The target is a bacterial nucleotidyltransferase.

Target sequence: MRSDRERLLDILEAIEKIEQHKATQKPDFDADEMLQVWVVHYLQIIGEAASRISPELRAQYADIPWGQMIGTRHVLVHGYFEIDLDIVWTAVDVDLPELKRQVMNIISQLNQDEGIDSQPPDVPG

Starting minibinder: EEEEEEEEEEEELFELLIAFAVQAVITGKKRILDLFIKLAKEEFGIKEEDAKKLIQELNENPEDYTLEELEEKVKEFVKKLLQ

Predicted structure:
Amino acid sequence: MRSDRERLLDILEAIEKIEQHKATQKPDFDADEMLQVWVVHYLQIIGEAASRISPELRAQYADIPWGQMIGTRHVLVHGYFEIDLDIVWTAVDVDLPELKRQVMNIISQLNQDEGIDSQPPDVPG
Amino acid sequence: EEEEEEEEEEEELFELLIAFAVQAVITGKKRILDLFIKLAKEEFGIKEEDAKKLIQELNENPEDYTLEELEEKVKEFVKKLLQ
């Protein structure tokens, strides 16, 4: 069973996979079917990981569009792509950089909380 | 070193192959299946019949798998073929 931190790391990794191969310009993306499949695949992985993050953490970080991410996966998984490539491109070009920063911030905060929880309590002597 | 860079490029190609197989299964699109078969044959030497068999086997019950489970099934199958 994967923790919320491990799910967030999965999201971060998927964003980085998209970044490795993204086109620099929209026309290059539109012409590259392999890149389109690559990007769509990792967007689906992001949505799946988001759907498995606890409701408590999602409520704590409500500025992240969890529902949109989960909903986008649902549309992409059902196998009929009338999805406008402009929408996919905007997700990659505009939305993912912000999501990456937000996810990295959450991971950093979770690491600090785990360290705080590991400190022993004071013992009266 | 040159060998470490080649391993990273080979791993990226492997991940591409896995992504294409998964997308061929869940979308059912012939175009994506054809791209998977081409990539499998040209970059990995996987016979067209074996690539099709993988997709057919997973297509029997595609909704029974999460994306993580599909990726693991595809990885296991491809690694077996490359032995």

Every structure and binding outcome here is a computational prediction, and nothing comes from an assay.

## Mutant 1

We begin with three replacements in the binder: A to V at position 19 and I to L at position 26, both in helix 1, and K to N at position 29, in a loop. The starting design has no reliable placement on the target, so we cannot say what the old residues touch.

When these are introduced, the predicted complex is tighter. This mutant becomes our template, the best design so far, on which we build until something beats it. V19 rests against the target's W38 and H41, N29 meets its Y80 and F81, and L26 only grazes its Q44 and V77. Valine plausibly adds useful nonpolar surface, though we cannot divide the credit.

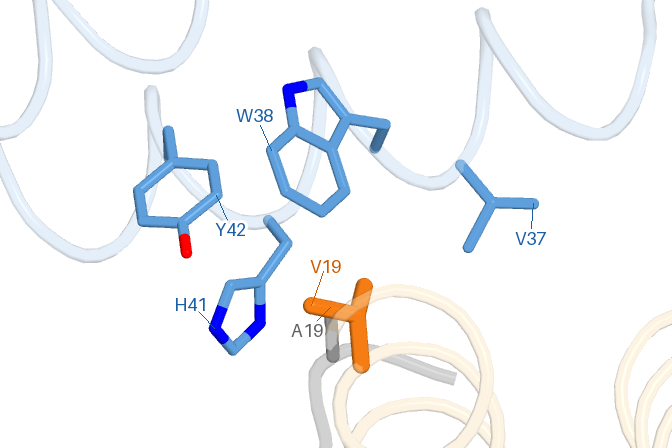
A to V at position 19, with the old side chain gray, the new one orange, and target V37, W38, H41 and Y42 blue. In every panel, a dashed line is a polar contact in that particular model; the text goes by what most predictions agree on, which may be fewer bonds.

## Mutant 2

Now take L to Q at position 67, in helix 4, where leucine lies against the target's Q44, I45 and E48.

Predicted binding drops, so we keep the template. Glutamine hydrogen bonds to target H41 and Q44, and through its backbone to E48, but binder N29 loses its packing with target Y80, as does binder E71 with target H41. The new bonds probably fail to repay the cost of burying a polar group.

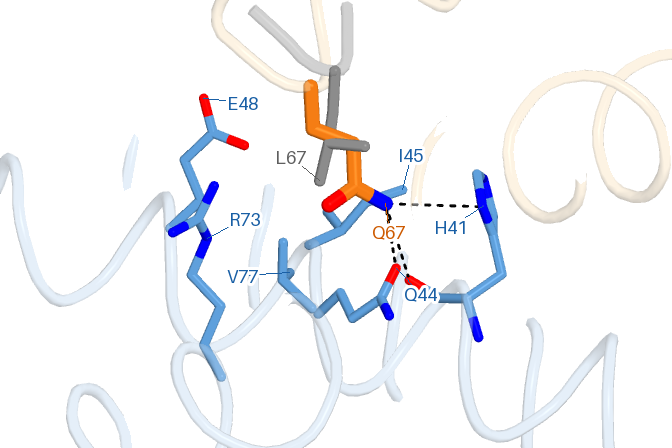
L to Q at position 67, with target H41, Q44, I45 and E48.

## Mutant 3

In helix 1 we pair L to V at position 16 with V to G at position 22. L16 touches the target's M34 and W38, and V22 its H41.

Against the template, this is predicted to be a far poorer binder, and we discard it. It has no dependable placement. Both replacements remove nonpolar surface, and glycine tends to loosen a helix, so either could be responsible.

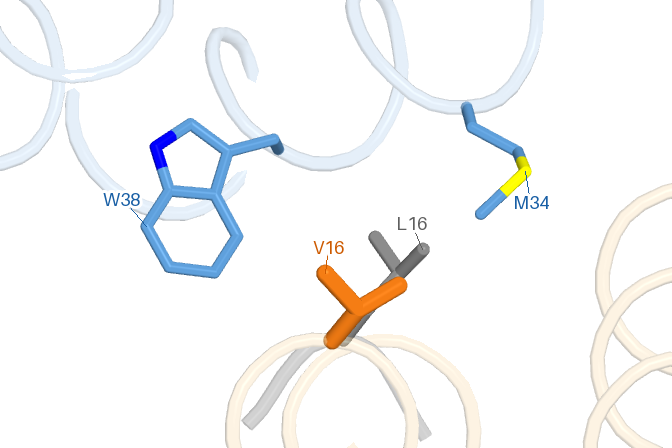
L to V at position 16, with target M34 and W38.

## Mutant 4

Consider R to Y at position 31, in helix 2. The arginine forms a salt bridge with the target's E33.

Should we make this replacement, recognition of the target is expected to deteriorate, so R31 stays. Tyrosine lies against E33 and hydrogen bonds to it, but a neutral group seems a poor substitute for a positive charge beside this carboxylate.

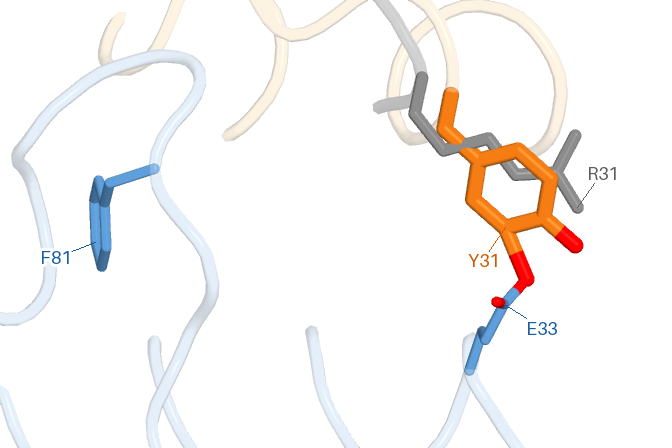
R to Y at position 31, with target E33 and F81.

## Mutant 5

Next is E to L at position 15, in helix 1. The glutamate makes a salt bridge with the target's K17 and leans on its W38.

The computed change in binding is a decrease, and we keep E15. Leucine still reaches W38 but cannot pair with the lysine, which suggests that the charge matters here.

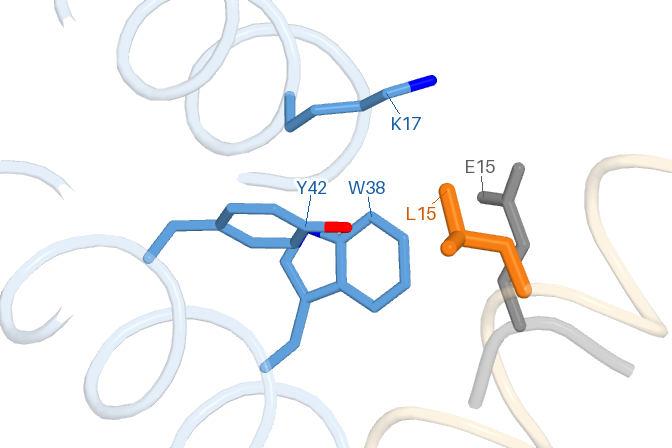
E to L at position 15, with target K17, W38 and Y42.

## Mutant 6

What about L to W at position 16? Recall that this leucine sits against the target's M34 and W38.

It would seem that tryptophan leaves predicted affinity higher, and this mutant becomes the template. W16 keeps both contacts and extends to target H21, which also gains a hydrogen bond from binder E12. The broad ring probably covers this patch more fully than leucine can.

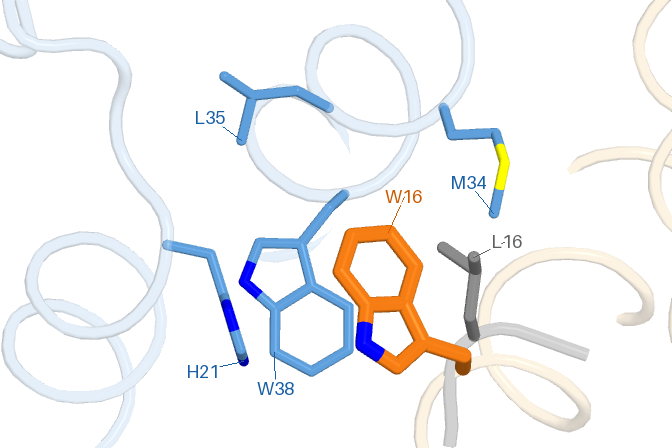
L to W at position 16, with target H21, M34, L35 and W38.

## Mutant 7

Here we combine E to Y at position 12, E to S at position 63 and L to M at position 67. E12, in helix 1, hydrogen bonds to target H21. The loop residue E63 has no lasting contact, and L67 touches target Q44, I45 and E48.

With these introduced, the modelled complex is weaker, and the template stands. Y12 touches H21 without the hydrogen bond, M67 trades Q44 for target H41, and binder E68 loses a salt bridge to target R7. Any of these could contribute.

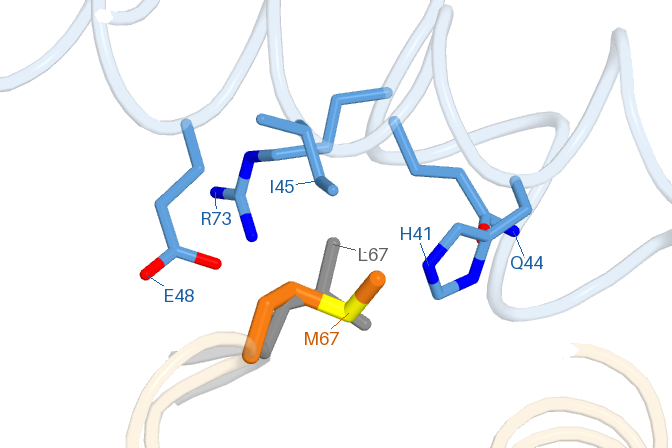
L to M at position 67, with target H41, Q44, I45 and E48.

## Mutant 8

This mutant has W to F at position 16, F to L at position 20 and T to S at position 66. In helix 1, W16 covers target H21, M34 and W38, and F20 covers target M34 and V37. T66, in a loop, brushes target E48 and R52.

Predicted binding stays about level, so we keep the template. All three new residues retain the same partners, which likely explains why these smaller, chemically similar side chains are tolerated.

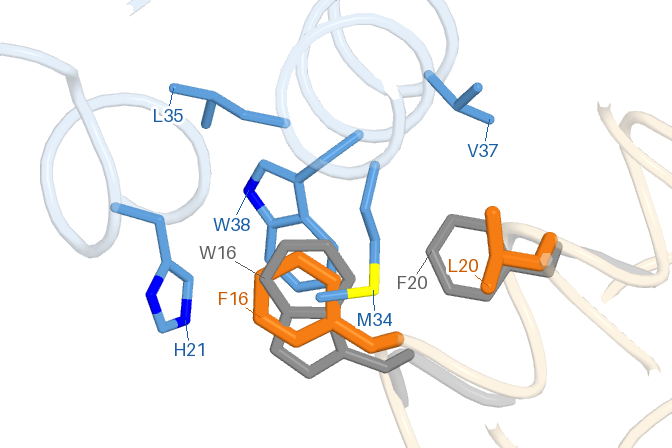
W to F at position 16 and F to L at position 20, with target H21, M34, V37 and W38.

## Mutant 9

Now we have L to F at position 35, in helix 2, and N to R at position 59, in helix 3. L35 touches the target's E33, while N59 has no persistent target partner.

Against the template, the pair is predicted to make a better binder, and we carry both forward in a new template. F35 reaches target M34 as well as E33, while R59 remains unengaged. An aromatic ring against methionine is an appealing explanation, but neither replacement is tested alone.

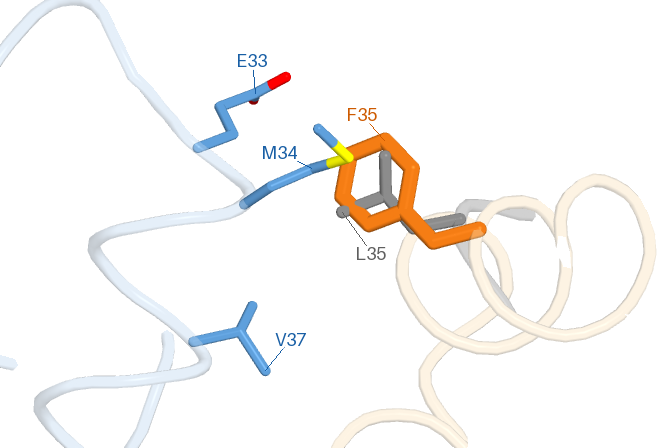
L to F at position 35, with target E33, M34 and V37.

## Mutant 10

Take K to S at position 47, in a loop, with E to D at position 57, in helix 3. Neither old residue consistently touches the target.

Should both be made, recognition is expected to continue essentially unaltered, and we adopt neither. The new residues also stay out of the interface, presumably the reason so little changes.

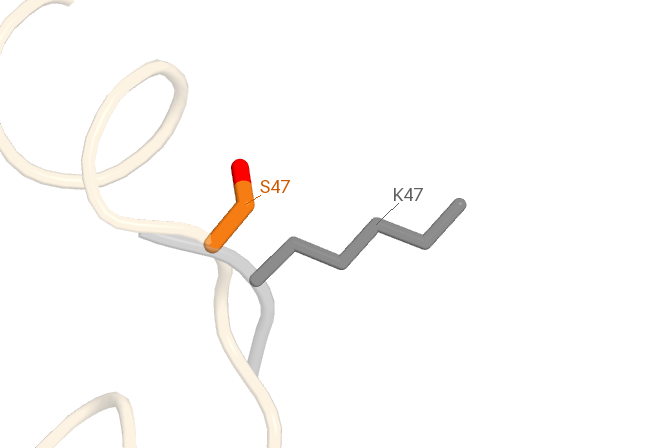
K to S at position 47, with no target residue near enough to show.

## Mutant 11

Back in helix 1, we try W to I at position 16 and Q to T at position 23. W16 lies across target H21, M34 and W38. Q23 packs against target V37 and H41 and hydrogen bonds to H41 and Q44.

The predicted change in binding is a large decrease, so the template stays. No trustworthy bound arrangement emerges. Both new side chains are shorter and branch near the backbone, which could cost reach and helix stability.

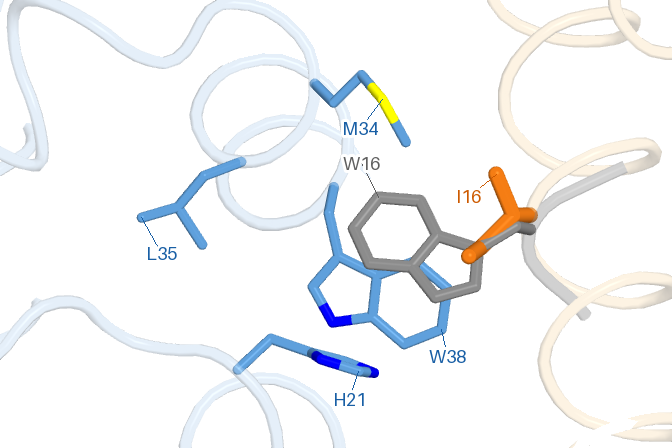
W to I at position 16, with target H21, M34, L35 and W38.

## Mutant 12

Next come V to W at position 19 and L to R at position 67. V19 nestles among the target's V37, W38, H41 and Y42, and L67 now meets its H41, Q44 and I45.

It would seem that these leave computed affinity far lower, and we set them aside. The mutant cannot be placed with confidence. Tryptophan may overfill the valine's space, arginine may bring charge where nonpolar packing is needed, or both.

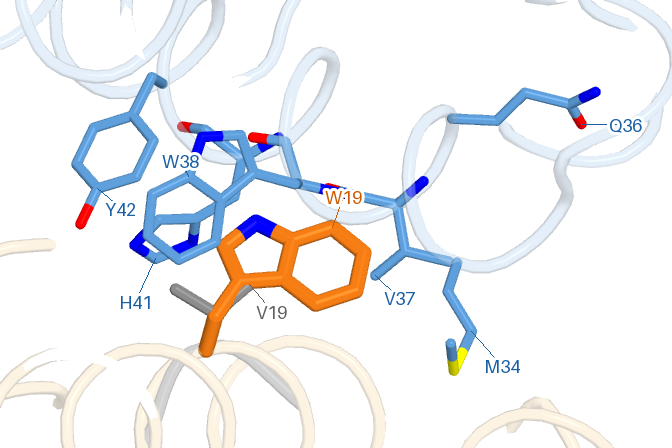
V to W at position 19, laid onto the template's pose, with target V37, W38, H41 and Y42.

## Mutant 13

We now combine F to I at position 20, L to A at position 67 and E to N at position 68. F20 touches target M34 and V37, and L67 target H41, Q44 and I45. E68, in helix 4, forms salt bridges with target R2 and R7.

When all three are introduced, the predicted complex is weaker, and none is kept. I20 holds only M34, and binder V19 also loses V37. A67 retains just a backbone hydrogen bond to target E48, while N68 touches I45 but has no salt bridges. The loss may reflect thinner contact in several places.

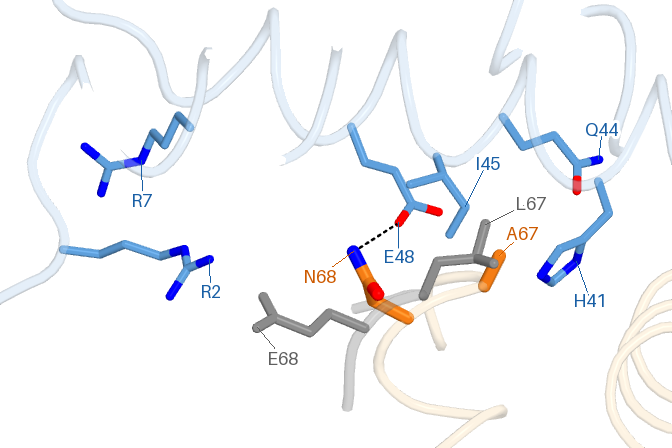
L to A at position 67 and E to N at position 68, with target R2, R7, H41, Q44, I45 and E48.

## Mutant 14

Consider E to D at position 12 with L to Y at position 26. E12 hydrogen bonds to target H21, and L26 just skims target Q44.

Modelled binding holds roughly level, so the template remains. D12 hydrogen bonds to target Q20 and H21, and Y26 settles against target Q44 and V77, but binder V19 loses target V37. Gains and losses may cancel.

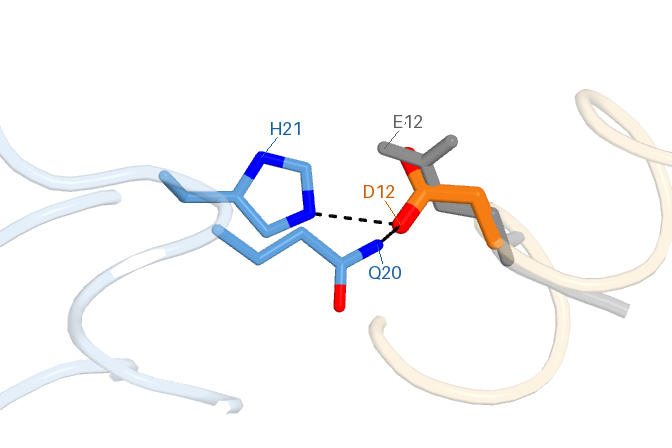
E to D at position 12, with target Q20 and H21.

## Mutant 15

Here are E to L at position 15, R to A at position 31 and L to H at position 67. E15 and R31 pair with the target's K17 and E33 respectively, and L67 rests on its H41, Q44 and I45.

Compared with the template, this is predicted to be a much poorer binder, and we drop it. Both salt bridges vanish: L15 packs against target K17 and W38, and A31 scarcely reaches E33. H67 hydrogen bonds to target Q44 and E48, while binder V19, F35 and E68 each lose a contact. Single replacements at all three positions have already hurt, so the penalties probably accumulate.

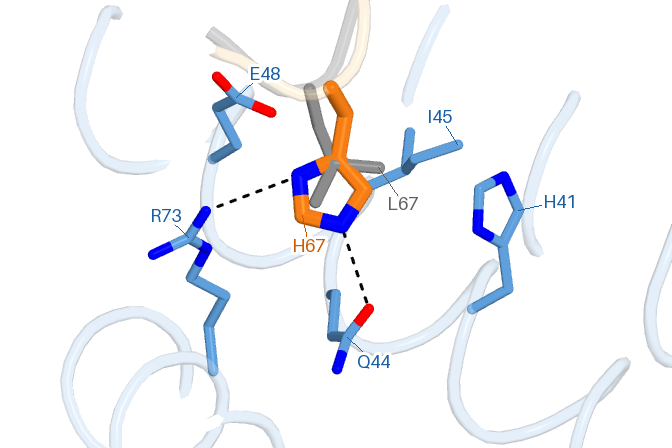
L to H at position 67, with target H41, Q44, I45 and E48.

## Mutant 16

Now we reverse a charge with E to K at position 8, a helix 1 site without lasting target contact.

Should we make it, predicted recognition carries on much as before, and we leave the template alone. Lysine finds no regular partner either, so the charge here appears to matter little.

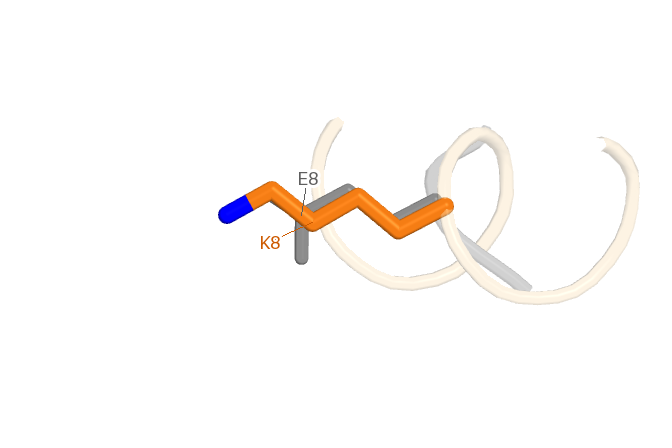
E to K at position 8, with no target residue close enough to draw.

## Mutant 17

Take V to Y at position 19 with Q to H at position 23. V19 sits among target V37, W38, H41 and Y42, and Q23 hydrogen bonds to target H41 and Q44.

The computed change in binding is a steep decrease, and we keep the template. There is no reliable complex to inspect. Tyrosine may crowd the valine's site, and histidine may not reproduce glutamine's hydrogen bonds, but we cannot separate the two.

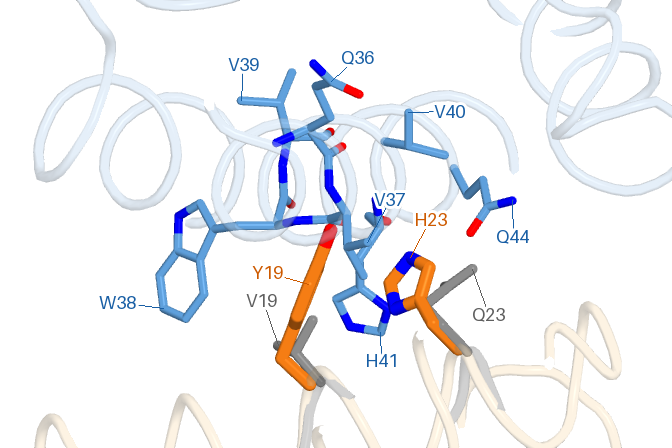
V to Y at position 19 and Q to H at position 23, laid onto the template's pose, with target V37, W38, H41 and Q44.

## Mutant 18

In helix 3 we try Q to R at position 56. The glutamine makes no sustained contact with the target.

It would seem that this leaves predicted affinity about where it was, so Q56 stays. Arginine likewise fails to engage the target, which probably explains the result.

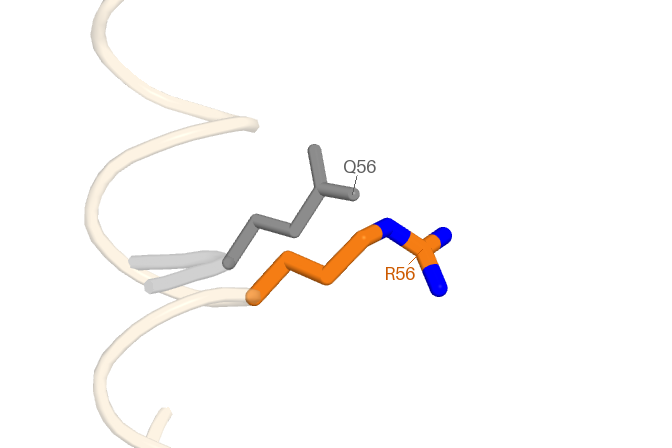
Q to R at position 56, with no target residue near enough to appear.

## Mutant 19

Consider E to Y at position 68. The glutamate pairs with the target's R2 and R7 and makes a backbone hydrogen bond to its E48, but also sits near its negatively charged D10.

When tyrosine is introduced, the modelled complex is hardly different, and E68 stays. Y68 lies against target D10, I45 and E48. New packing and relief from repulsion may offset the lost salt bridges.

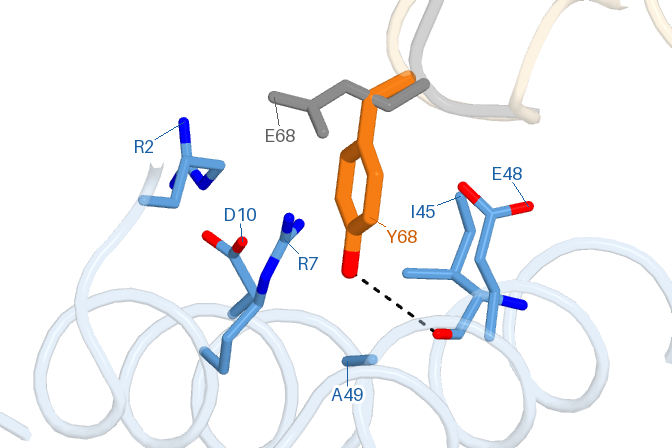
E to Y at position 68, with target R2, R7, D10, I45 and E48.

## What this target wants

Our best design is mutant 9, predicted to bind far better than the start. It carries the new residues W16, V19, L26, N29, F35 and R59.

Final sequence: EEEEEEEEEEEELFEWLIVFAVQAVLTGNKRILDFFIKLAKEEFGIKEEDAKKLIQELRENPEDYTLEELEEKVKEFVKKLLQ

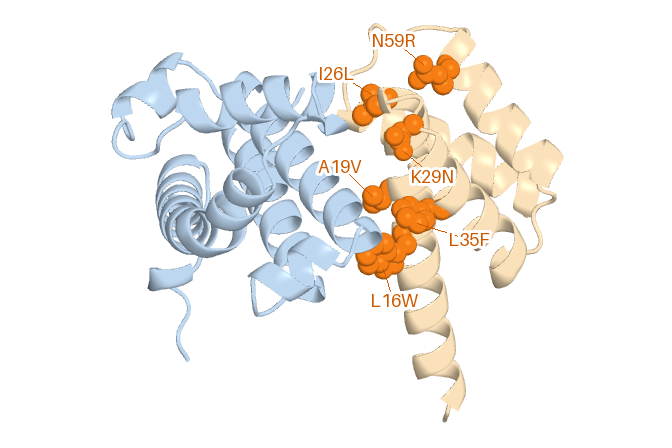
The whole final complex, with the target pale blue, the binder pale orange, and side chains that differ from the start as orange spheres.

The predictions favor a largely nonpolar face on the binder's helix 1, laid over the target's M34, V37, W38 and H41. That means an aromatic ring at position 16, a compact valine at 19 and hydrophobic side chains at 20 and 22, with glutamine at 23 supplying hydrogen bonds. Binder I32 and F35 extend this surface from helix 2, while T27 and N29 meet target Y80 and F81. At binder position 67, leucine is favored: every mutant that replaces it fares worse, though only glutamine is tested alone.

Around that core, the predictions favor complementary charges, with binder E15 facing target K17 and binder R31 facing target E33. Binder position 12 seems suited to a hydrogen bond partner for target H21, and position 68 accepts either glutamate or tyrosine.

They argue against giving up the charges at binder positions 15 and 31, or making 67 polar. Less certainly, since these replacements come in combinations, they disfavor large rings at 19, valine or isoleucine at 16, glycine at 22 and losing glutamine at 23. The replacements tried away from the interface at 8, 47, 56 and 57 leave predicted binding about the same.